This review covers a computed campaign to bind SdhE, the FAD assembly factor of Hyphomicrobium album, with an antibody Fv made of a heavy chain (HC) and a light chain (LC). The site sets two chemical problems side by side: a greasy surface rich in proline and aromatic residues, and a polar surface where arginines sit among acidic residues. A binder has to bury the first without leaving the charges of the second unanswered.

No laboratory test stands behind any of this; the structures and the effects on binding are all model predictions.

Target sequence: MQDDLETRRRRAAYRAAHRGTKEMDIVLGRYAEARLASMSPTELAVFERLLALPDPLLNQWFTQGSVVDAGEFAGLIDGLRAHHGLSQLAAGEGFETK

Starting binder sequence: VH: QVQLQESGPGLVAPSQSLSITCTVSGFSLTGHMMNWVRQPPGKGLEWLGMIVSATYEEYNSALKSRLSISKDNSKSQVFLKMNSLHTDDTARYYCARYGVMGLGYWGQGTTVTVSS VL: DIVLTQSPASLSASVGETVTITCRASGNIENDLAWYQQKQGKSPQLLVYYADTLKDGVPSRFSGSGSGTQYSLKINSLQPDDFGSYYCQHNDPDPMTFGGGTKLEIK

Here is the predicted structure of the unmutated complex.
């Protein structure tokens, strides 16, 4: 199967929304729903690599306010936090959904 | 171009500790999932553990008490330490970088023999 | 931990034949399944990821399929260069595990 841009977007949307916990499904899935269609190929590649990382790590980055050792993902994590209003959380507070 | 190269001790006595270094080039280590995999002679692949950040590491549950993985981003190096070696730890040890959906880049591996 | 069970453990086939190797997961891995080829004395090389997507440069005679807990790698028109071992692997849910491997010998 060829891995064209539309297939990549559709796969990324599915992976973002099917993380295995309701909290992570919402955080990543809703961001993906809002942003995937407008991502450049370069932005999509970074998002795809982020989606390959373990959810406990992503949760640490979402909750900490600054991203230690995140490399290329730092800006993307900031965008995710802003999309969900998480940028106001103090470092060390866990990800909480209700 | 992405390159990974393992360097290890070759021969180690039982009950001693193993240290292996993976030196990378062609990318920055920060944010990348780096993995250790071993293969005993004539046997299959066994995942040992991974590191993404100084605060996030995972290990093979059966080996966790004997393993530690660390890295030095400024030196482009990933480290594997294994304590209390047995002859069963004789294997070829690989480092590999996880990409989007798989281990897309592998080092050539380094053989470690645990023998008295 | 997810256990990946590959079958067969070994297999002999002639050049030009079609072979299928299977990988069964002990729980749903939602297509997070990769296939690797390892030729004698070499490092493993990624062939297929996300169950059915070929890595760039892999010949189209290789194909992956499956979903849920059942996955397969098919090699059409077997070539001498296909000799070696094949492994499946998953990364979600944690931790990563490999299947036990399938050794492919060409008659």
């Amino acid at each position: 199967m060829q891995d064209d841009l539309e297939t990549r977007r559709r796969r990324a949307a599915y992976r973002a929304a099917h993380r295995g916990t309701k909290e992570m499904d919402i955080v990543l899935g809703r961001y993906a729903e809002a942003r995937l269609a407008s991502m450049s190929p370069t932005e999509l590649a970074v998002f795809e690599r982020l989606l390959a990382l373990p959810d406990p790590l992503l949760n640490q980055w979402f909750t900490q306010g600054s991203v230690v050792d995140a490399g290329e993902f730092a800006g993307l994590i900031d965008g995710l936090r802003a999309h969900h209003g998480l940028s106001q959380l103090a470092a060390g507070e866990g990800f909480e959904t209700k | 171009q992405v390159q990974l190269q393992e360097s290890g001790p070759g021969l180690v006595a039982p009950s001693q500790s193993l240290s292996i270094t993976c030196t990378v080039s062609g990318f920055s280590l920060t944010g990348h999932m780096m993995n250790w995999v071993r293969q005993p002679p004539g046997k299959g692949l066994e995942w040992l553990g991974m590191i993404v950040s100084a605060t996030y590491e995972e290990y093979n549950s059966a080996l966790k008490s004997r393993l530690s993985i660390s890295k030095d981003n400024s030196k482009s190096q990933v480290f594997l330490k294994m304590n209390s070696l047995h002859t069963d730890d004789t294997a070829r040890y690989y480092c590999a970088r996880y990409g989007v959906m798989g281990l897309g880049y592998w080092g050539q591996g380094t053989t470690v023999t645990v023998s008295s | 931990d997810i256990v990946l069970t590959q079958s067969p453990a070994s297999l002999s086939a002639s050049v030009g034949e079609t072979v299928t190797i299977t990988c069964r997961a002990s729980g749903n891995i939602e297509n997070d399944l990769a296939w690797y080829q390892q030729k004698q004395g070499k490092s493993p090389q990624l062939l297929v990821y996300y169950a059915d997507t070929l890595k760039d440069g892999v010949p189209s005679r290789f194909s992956g399929s499956g979903s849920g807990t059942q996955y397969s790698l098919k090699i059409n028109s077997l070539q001498p260069d296909d000799f070696g071992s094949y492994y499946c692997q998953h990364n979600d849910p944690d931790p990563m595990t490999f299947g036990g491997g399938t050794k492919l010998e060409i008659k």

Residues are numbered sequentially along each chain, not by an antibody scheme. In the starting model, HC M33, M50, V52 and Y56 cover target L53, P54, P56 and L57. HC G31, S53, A54, K71 and N73 gather around target D69. HC Y98 lies against target A52, HC V100 against E48, and HC M101 and LC Y50 against the arginines R11 and R15. This design is the first parent sequence.

### Trial 1: HC G31L

The swap is G31L in CDR-H1 of the heavy chain, and predicted affinity falls sharply. In the parent sequence, G31 has no side chain to offer, but its backbone hydrogen-bonds to the backbone of target D69. With leucine there, the model no longer settles on a reliable placement, so no new contact can be read. The contacts don't show why a leucine alone is so costly. The parent sequence stands.

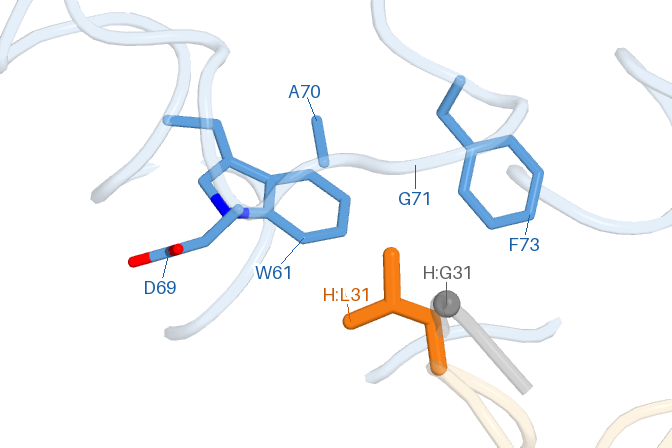
HC G31L near target W61, D69, A70, G71 and F73, with the old side chain in gray, the new one in orange and the target's residues in blue. Each close-up shows one of several predicted models, with close polar atoms joined by dashes; the text counts only contacts that most of the models share.

### Trial 2: HC G31L / HC H32E / LC E30H

Leucine at HC 31 returns, joined by H32E beside it and E30H in CDR-L1 of the light chain. Predicted affinity rises, and all three swaps carry forward. HC L31 now lies against target W61, A70 and F73, a nonpolar side chain on a largely nonpolar patch, which probably helps. LC H30 rests on target H18, where E30 had only grazed Y14. HC E32 makes no lasting contact; H32 before it had only brushed E72. There is a price: the G31 hydrogen bond to D69 goes, as do the A54 backbone hydrogen bond and the S53 contact with that residue, and M33 leaves L53. Leucine needs at least one of its companions here, but the trial doesn't show which.

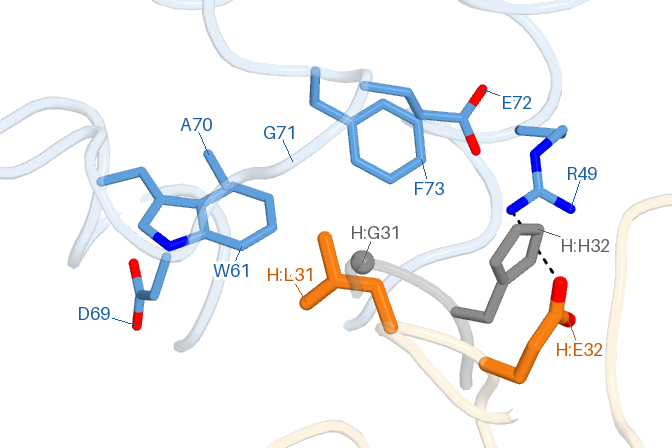
HC G31L and H32E near target R49, W61, D69, A70, G71, E72 and F73.

### Trial 3: HC M33N

M33N, also in CDR-H1, sends predicted affinity down sharply. In the parent sequence, M33 lays its nonpolar side chain on target P54. The asparagine variant has no dependable placement, so its contacts are unknown. A likely reason is polarity: an amide is a poorer match than methionine for a proline surface. The parent sequence is unchanged.

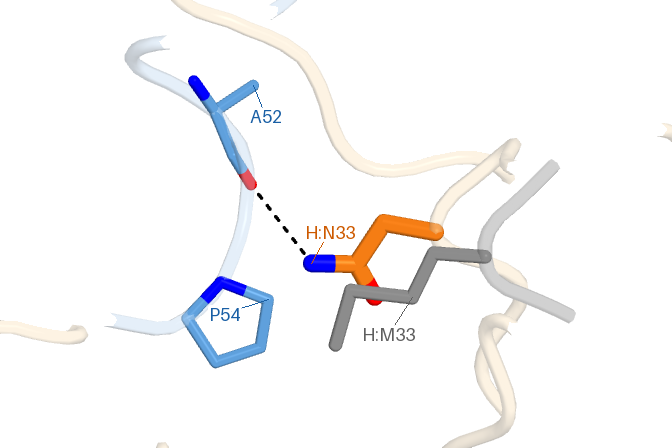
HC M33N near target A52 and P54.

### Trial 4: HC G99L / HC V100T / LC Y50F

Two neighbors in CDR-H3 change along with Y50 in CDR-L2, and predicted affinity falls sharply. Before the swaps, HC G99 only skims target A52, HC V100 sits against E48 and R49, and LC Y50 covers R11 and R15 while hydrogen-bonding to R15. Afterward the model gives no trustworthy arrangement. Phenylalanine lacks the hydroxyl that tyrosine can use for hydrogen bonding, which may contribute, but nothing here separates the three swaps. None is kept.

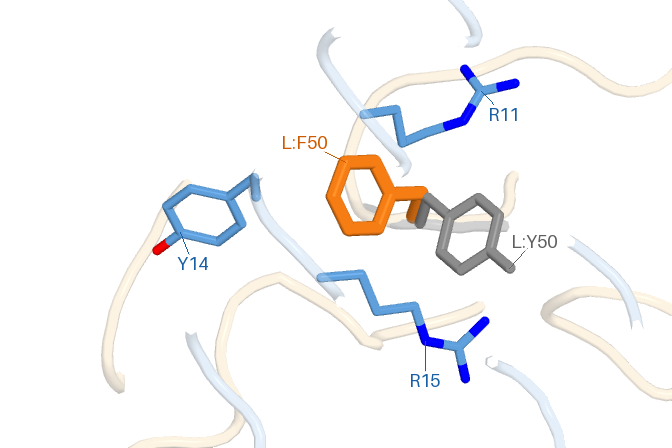
LC Y50F near target R11, Y14 and R15.

### Trial 5: HC Y56H / LC Y50E / LC D92N

This set changes Y56 in CDR-H2, Y50 in CDR-L2 and D92 in CDR-L3, and again predicted affinity drops sharply. HC Y56 had covered target P54, P56 and L57; LC Y50 had held R11 and R15; LC D92 had only skimmed H18 and R19. The model can't place the variant firmly. A glutamate facing two arginines looks attractive on charge alone, yet it also gives up tyrosine's broad aromatic ring, and that may matter. The blame can't be divided among the three, and the parent sequence remains.

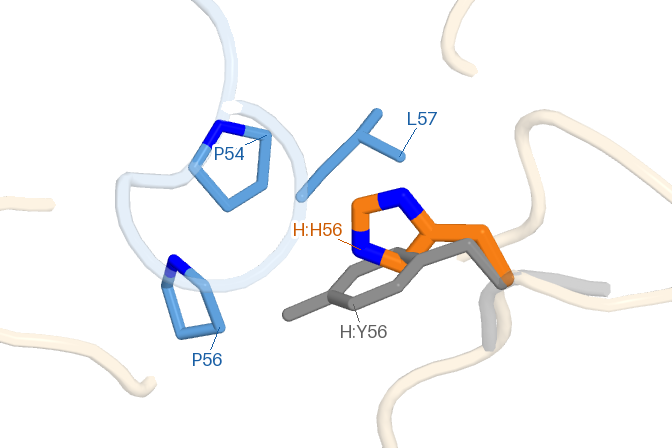
HC Y56H near target P54, P56 and L57, with the variant laid onto the earlier design's pose.

### Trial 6: HC Y98K

Y98K in CDR-H3 stands alone, and predicted affinity falls sharply. Tyrosine had rested on target A52. The lysine side chain instead hydrogen-bonds to the backbone of A52, while HC M33 loses its contact with P54. The new hydrogen bond evidently doesn't compensate in the model, perhaps because a charged chain replaces an aromatic surface. Y98 stays.

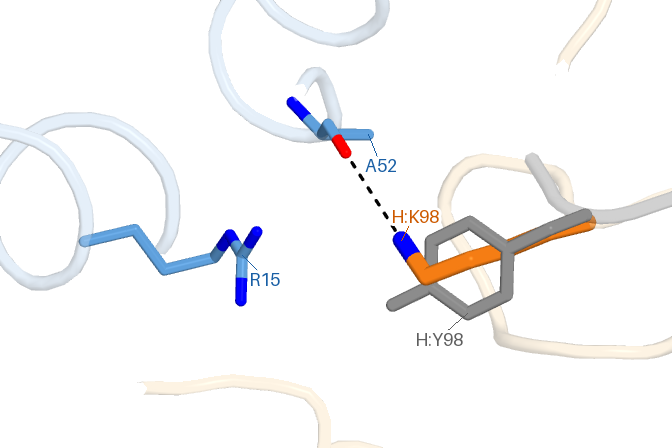
HC Y98K near target R15 and A52.

### Trial 7: HC E58Q / LC D94N

Both swaps, one in CDR-H2 and one in CDR-L3, exchange an acid for its neutral amide. Predicted affinity falls sharply. HC E58 had lightly touched target P54 and P56, and LC D94 had lightly touched P56. The variant's placement is too uncertain to read. Such slight contacts don't account for so large a drop, and the pair leaves open which swap is responsible. Neither carries forward.

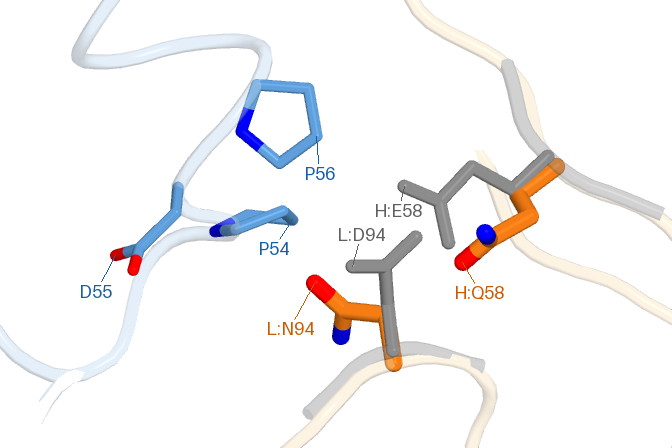
LC D94N and HC E58Q near target P54, D55 and P56.

### Trial 8: HC Y56F / HC G99T / LC D94N

HC Y56 loses only its hydroxyl, HC G99 gains a small polar side chain, and LC D94 becomes an amide. Together they bring a sharp fall in predicted affinity. Y56 had been covering target P54, P56 and L57, with G99 near A52 and D94 near P56. None of the new contacts can be trusted. Phenylalanine keeps the aromatic ring, so the loss isn't easily explained at that position, though the set can't settle it. The parent sequence holds.

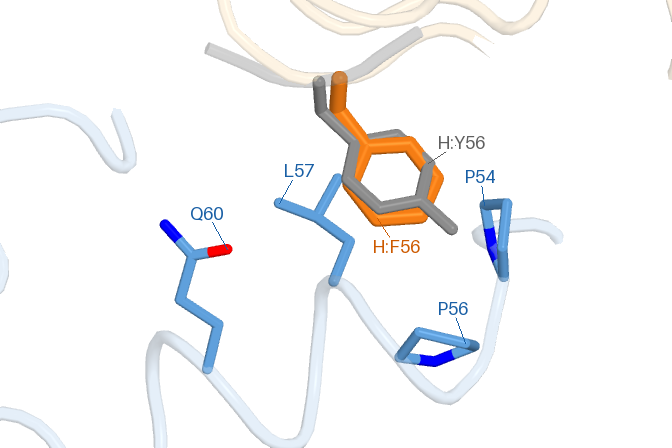
HC Y56F near target P54, P56, L57 and Q60.

### Trial 9: HC Y56F / HC E58Q

These two CDR-H2 swaps lift predicted affinity, and both join the parent sequence. F56 keeps the whole of Y56's contact with target P54, P56 and L57, and Q58 touches the two prolines as lightly as E58 did. LC H30 also gains a contact with Y14. A less polar ring may suit this greasy surface better, but the swaps come as a pair and neither can claim the gain.

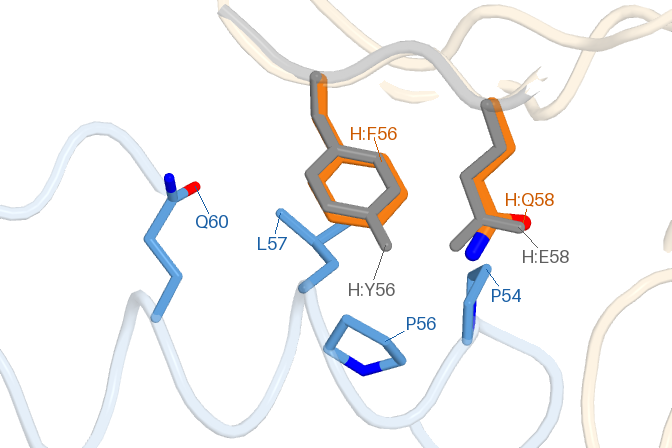
HC Y56F and E58Q near target P54, P56, L57 and Q60.

### Trial 10: LC D94N

Tested by itself, D94N in CDR-L3 lowers predicted affinity plainly, though less drastically than many swaps here. D94 sits against target P56; N94 moves to P54 instead, and LC H30 loses Y14. The side chains are close in size, so the lost negative charge is a plausible cause, although the contacts show no charged partner for it. D94 stays.

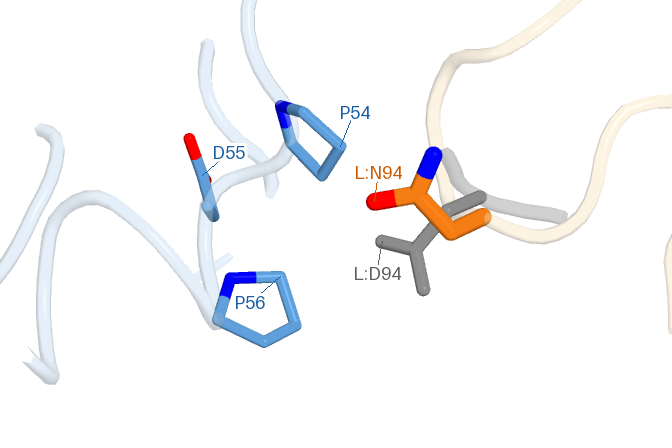
LC D94N near target P54, D55 and P56.

### Trial 11: HC M33N

The same swap as in trial 3 now meets the updated parent sequence, and predicted affinity again falls sharply. M33 still covers target P54, and the asparagine version still lacks a reliable placement. The polarity argument holds as before: the changes at HC 56 and 58 don't make an amide acceptable here. Methionine remains.

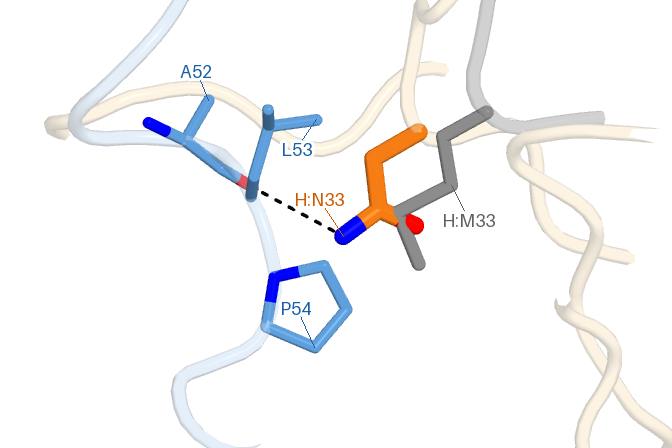
HC M33N near target A52, L53 and P54.

### Trial 12: HC F56A / LC D32N / LC D92G

F56 in CDR-H2 shrinks to alanine, while D32 in CDR-L1 and D92 in CDR-L3 lose their charges. Predicted affinity falls sharply. F56 had covered target P54, P56 and L57, LC D32 had formed a salt bridge with R15, and LC D92 had grazed R15 and H18. The variant has no firm pose. Alanine offers far less surface, and asparagine can't form a salt bridge; either could hurt, but they aren't separated. The parent sequence is retained.

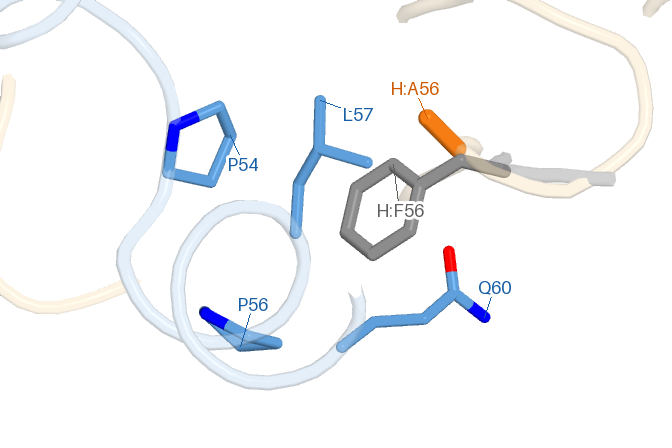
HC F56A near target P54, P56, L57 and Q60, with the variant laid onto the earlier design's pose.

### Trial 13: LC N91L

N91L in CDR-L3 produces a sharp fall in predicted affinity. N91 makes only a passing contact with target A52, and the leucine variant can't be placed with confidence. So slight a contact doesn't explain the size of the loss. N91 is kept.

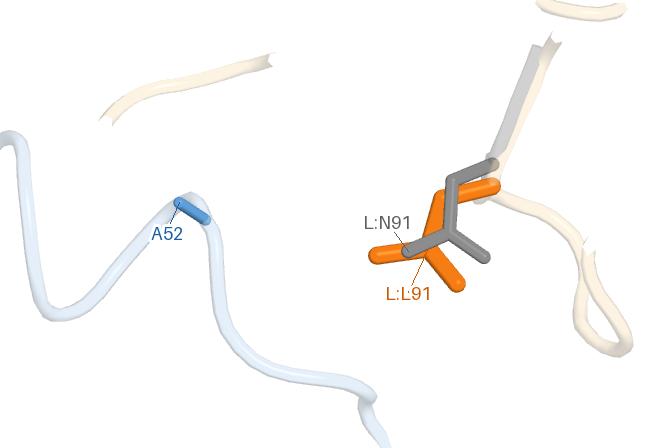
LC N91L near target A52.

### Trial 14: HC S53T

In CDR-H2, S53T raises predicted affinity and enters the parent sequence. S53 had no lasting target contact; T53 lightly touches target L57, W61 and D69. HC V52 also gains L53, while HC M33 gives up its fuller contact with P54. Threonine's extra methyl may help by adding a little nonpolar surface while keeping the hydroxyl.

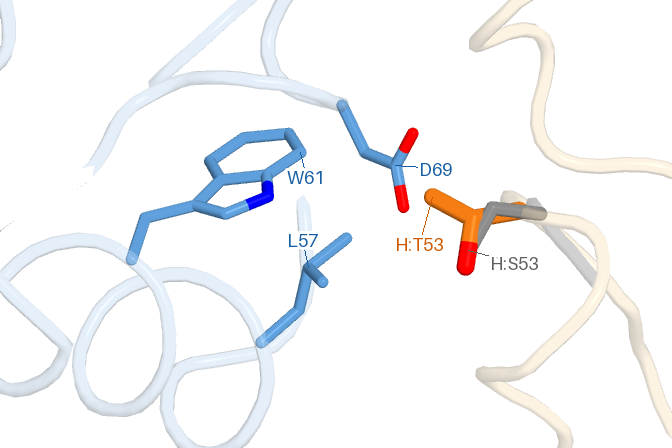
HC S53T near target L57, W61 and D69.

### Trial 15: HC M33N / LC T53S / LC D94N

Asparagine at HC 33 and at LC 94 comes with T53S in CDR-L2, and predicted affinity falls sharply. HC N33 grazes target A52 and P54, much as M33 had grazed P54. LC S53 keeps the hydrogen bond to R11, and LC N94 shifts from P56 to P54. The contacts change too little to explain the size of the fall, though the first and last swaps also lower predicted affinity when made alone. The parent sequence from trial 14 stands.

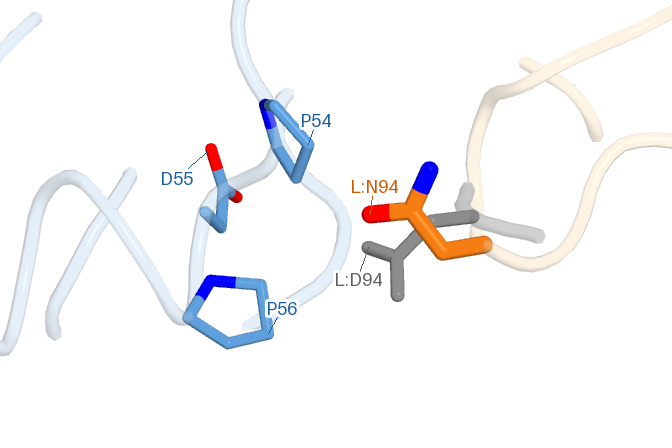
LC D94N near target P54, D55 and P56.

### The resulting design

The best design is the parent sequence from trial 14, carrying HC G31L / H32E / S53T / Y56F / E58Q and LC E30H. Its predicted affinity is far higher than that of the starting design.

Final binder sequence: VH: QVQLQESGPGLVAPSQSLSITCTVSGFSLTLEMMNWVRQPPGKGLEWLGMIVTATFEQYNSALKSRLSISKDNSKSQVFLKMNSLHTDDTARYYCARYGVMGLGYWGQGTTVTVSS VL: DIVLTQSPASLSASVGETVTITCRASGNIHNDLAWYQQKQGKSPQLLVYYADTLKDGVPSRFSGSGSGTQYSLKINSLQPDDFGSYYCQHNDPDPMTFGGGTKLEIK

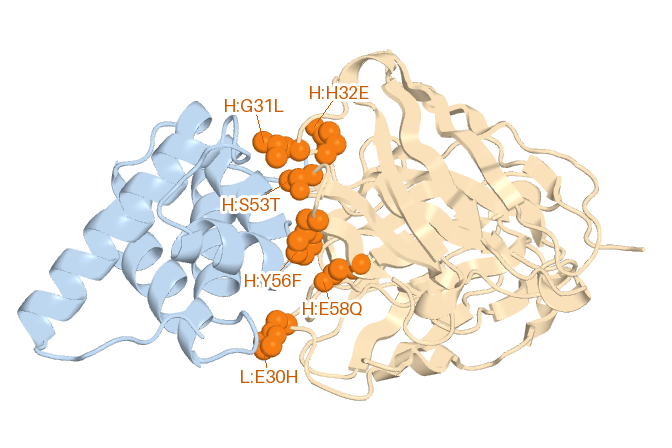
The whole final complex, with the target in pale blue, the binder in pale orange and the side chains that differ from the start as orange spheres.

### What this target wants from a binder

The predictions favor a nonpolar heavy-chain surface over target L53, P54, P56 and L57. HC M50 and V52 supply part of it and were never changed, so their alternatives are unknown. HC 56 calls for an aromatic ring: phenylalanine serves well alongside E58Q, while histidine and alanine appear only in sets that fail. HC 33 favors methionine over asparagine in every background, even where its contact is light. Leucine at HC 31 suits target W61, A70, G71 and F73, but only with its companion swaps, and threonine at HC 53 adds a modest gain.

In CDR-H3, tyrosine at HC 98 is preferred to lysine, and valine at HC 100 lies against target E48 and R49. On the light chain, Y50 and T53 serve the arginine side of the site, and H30 meets H18. D94 is best left acidic and N91 left alone, though the contacts explain neither preference well. What to avoid is polar or charged replacement on the greasy patch, and casual loss of the light chain's acids near the arginines, where the evidence is suggestive but comes from combined swaps.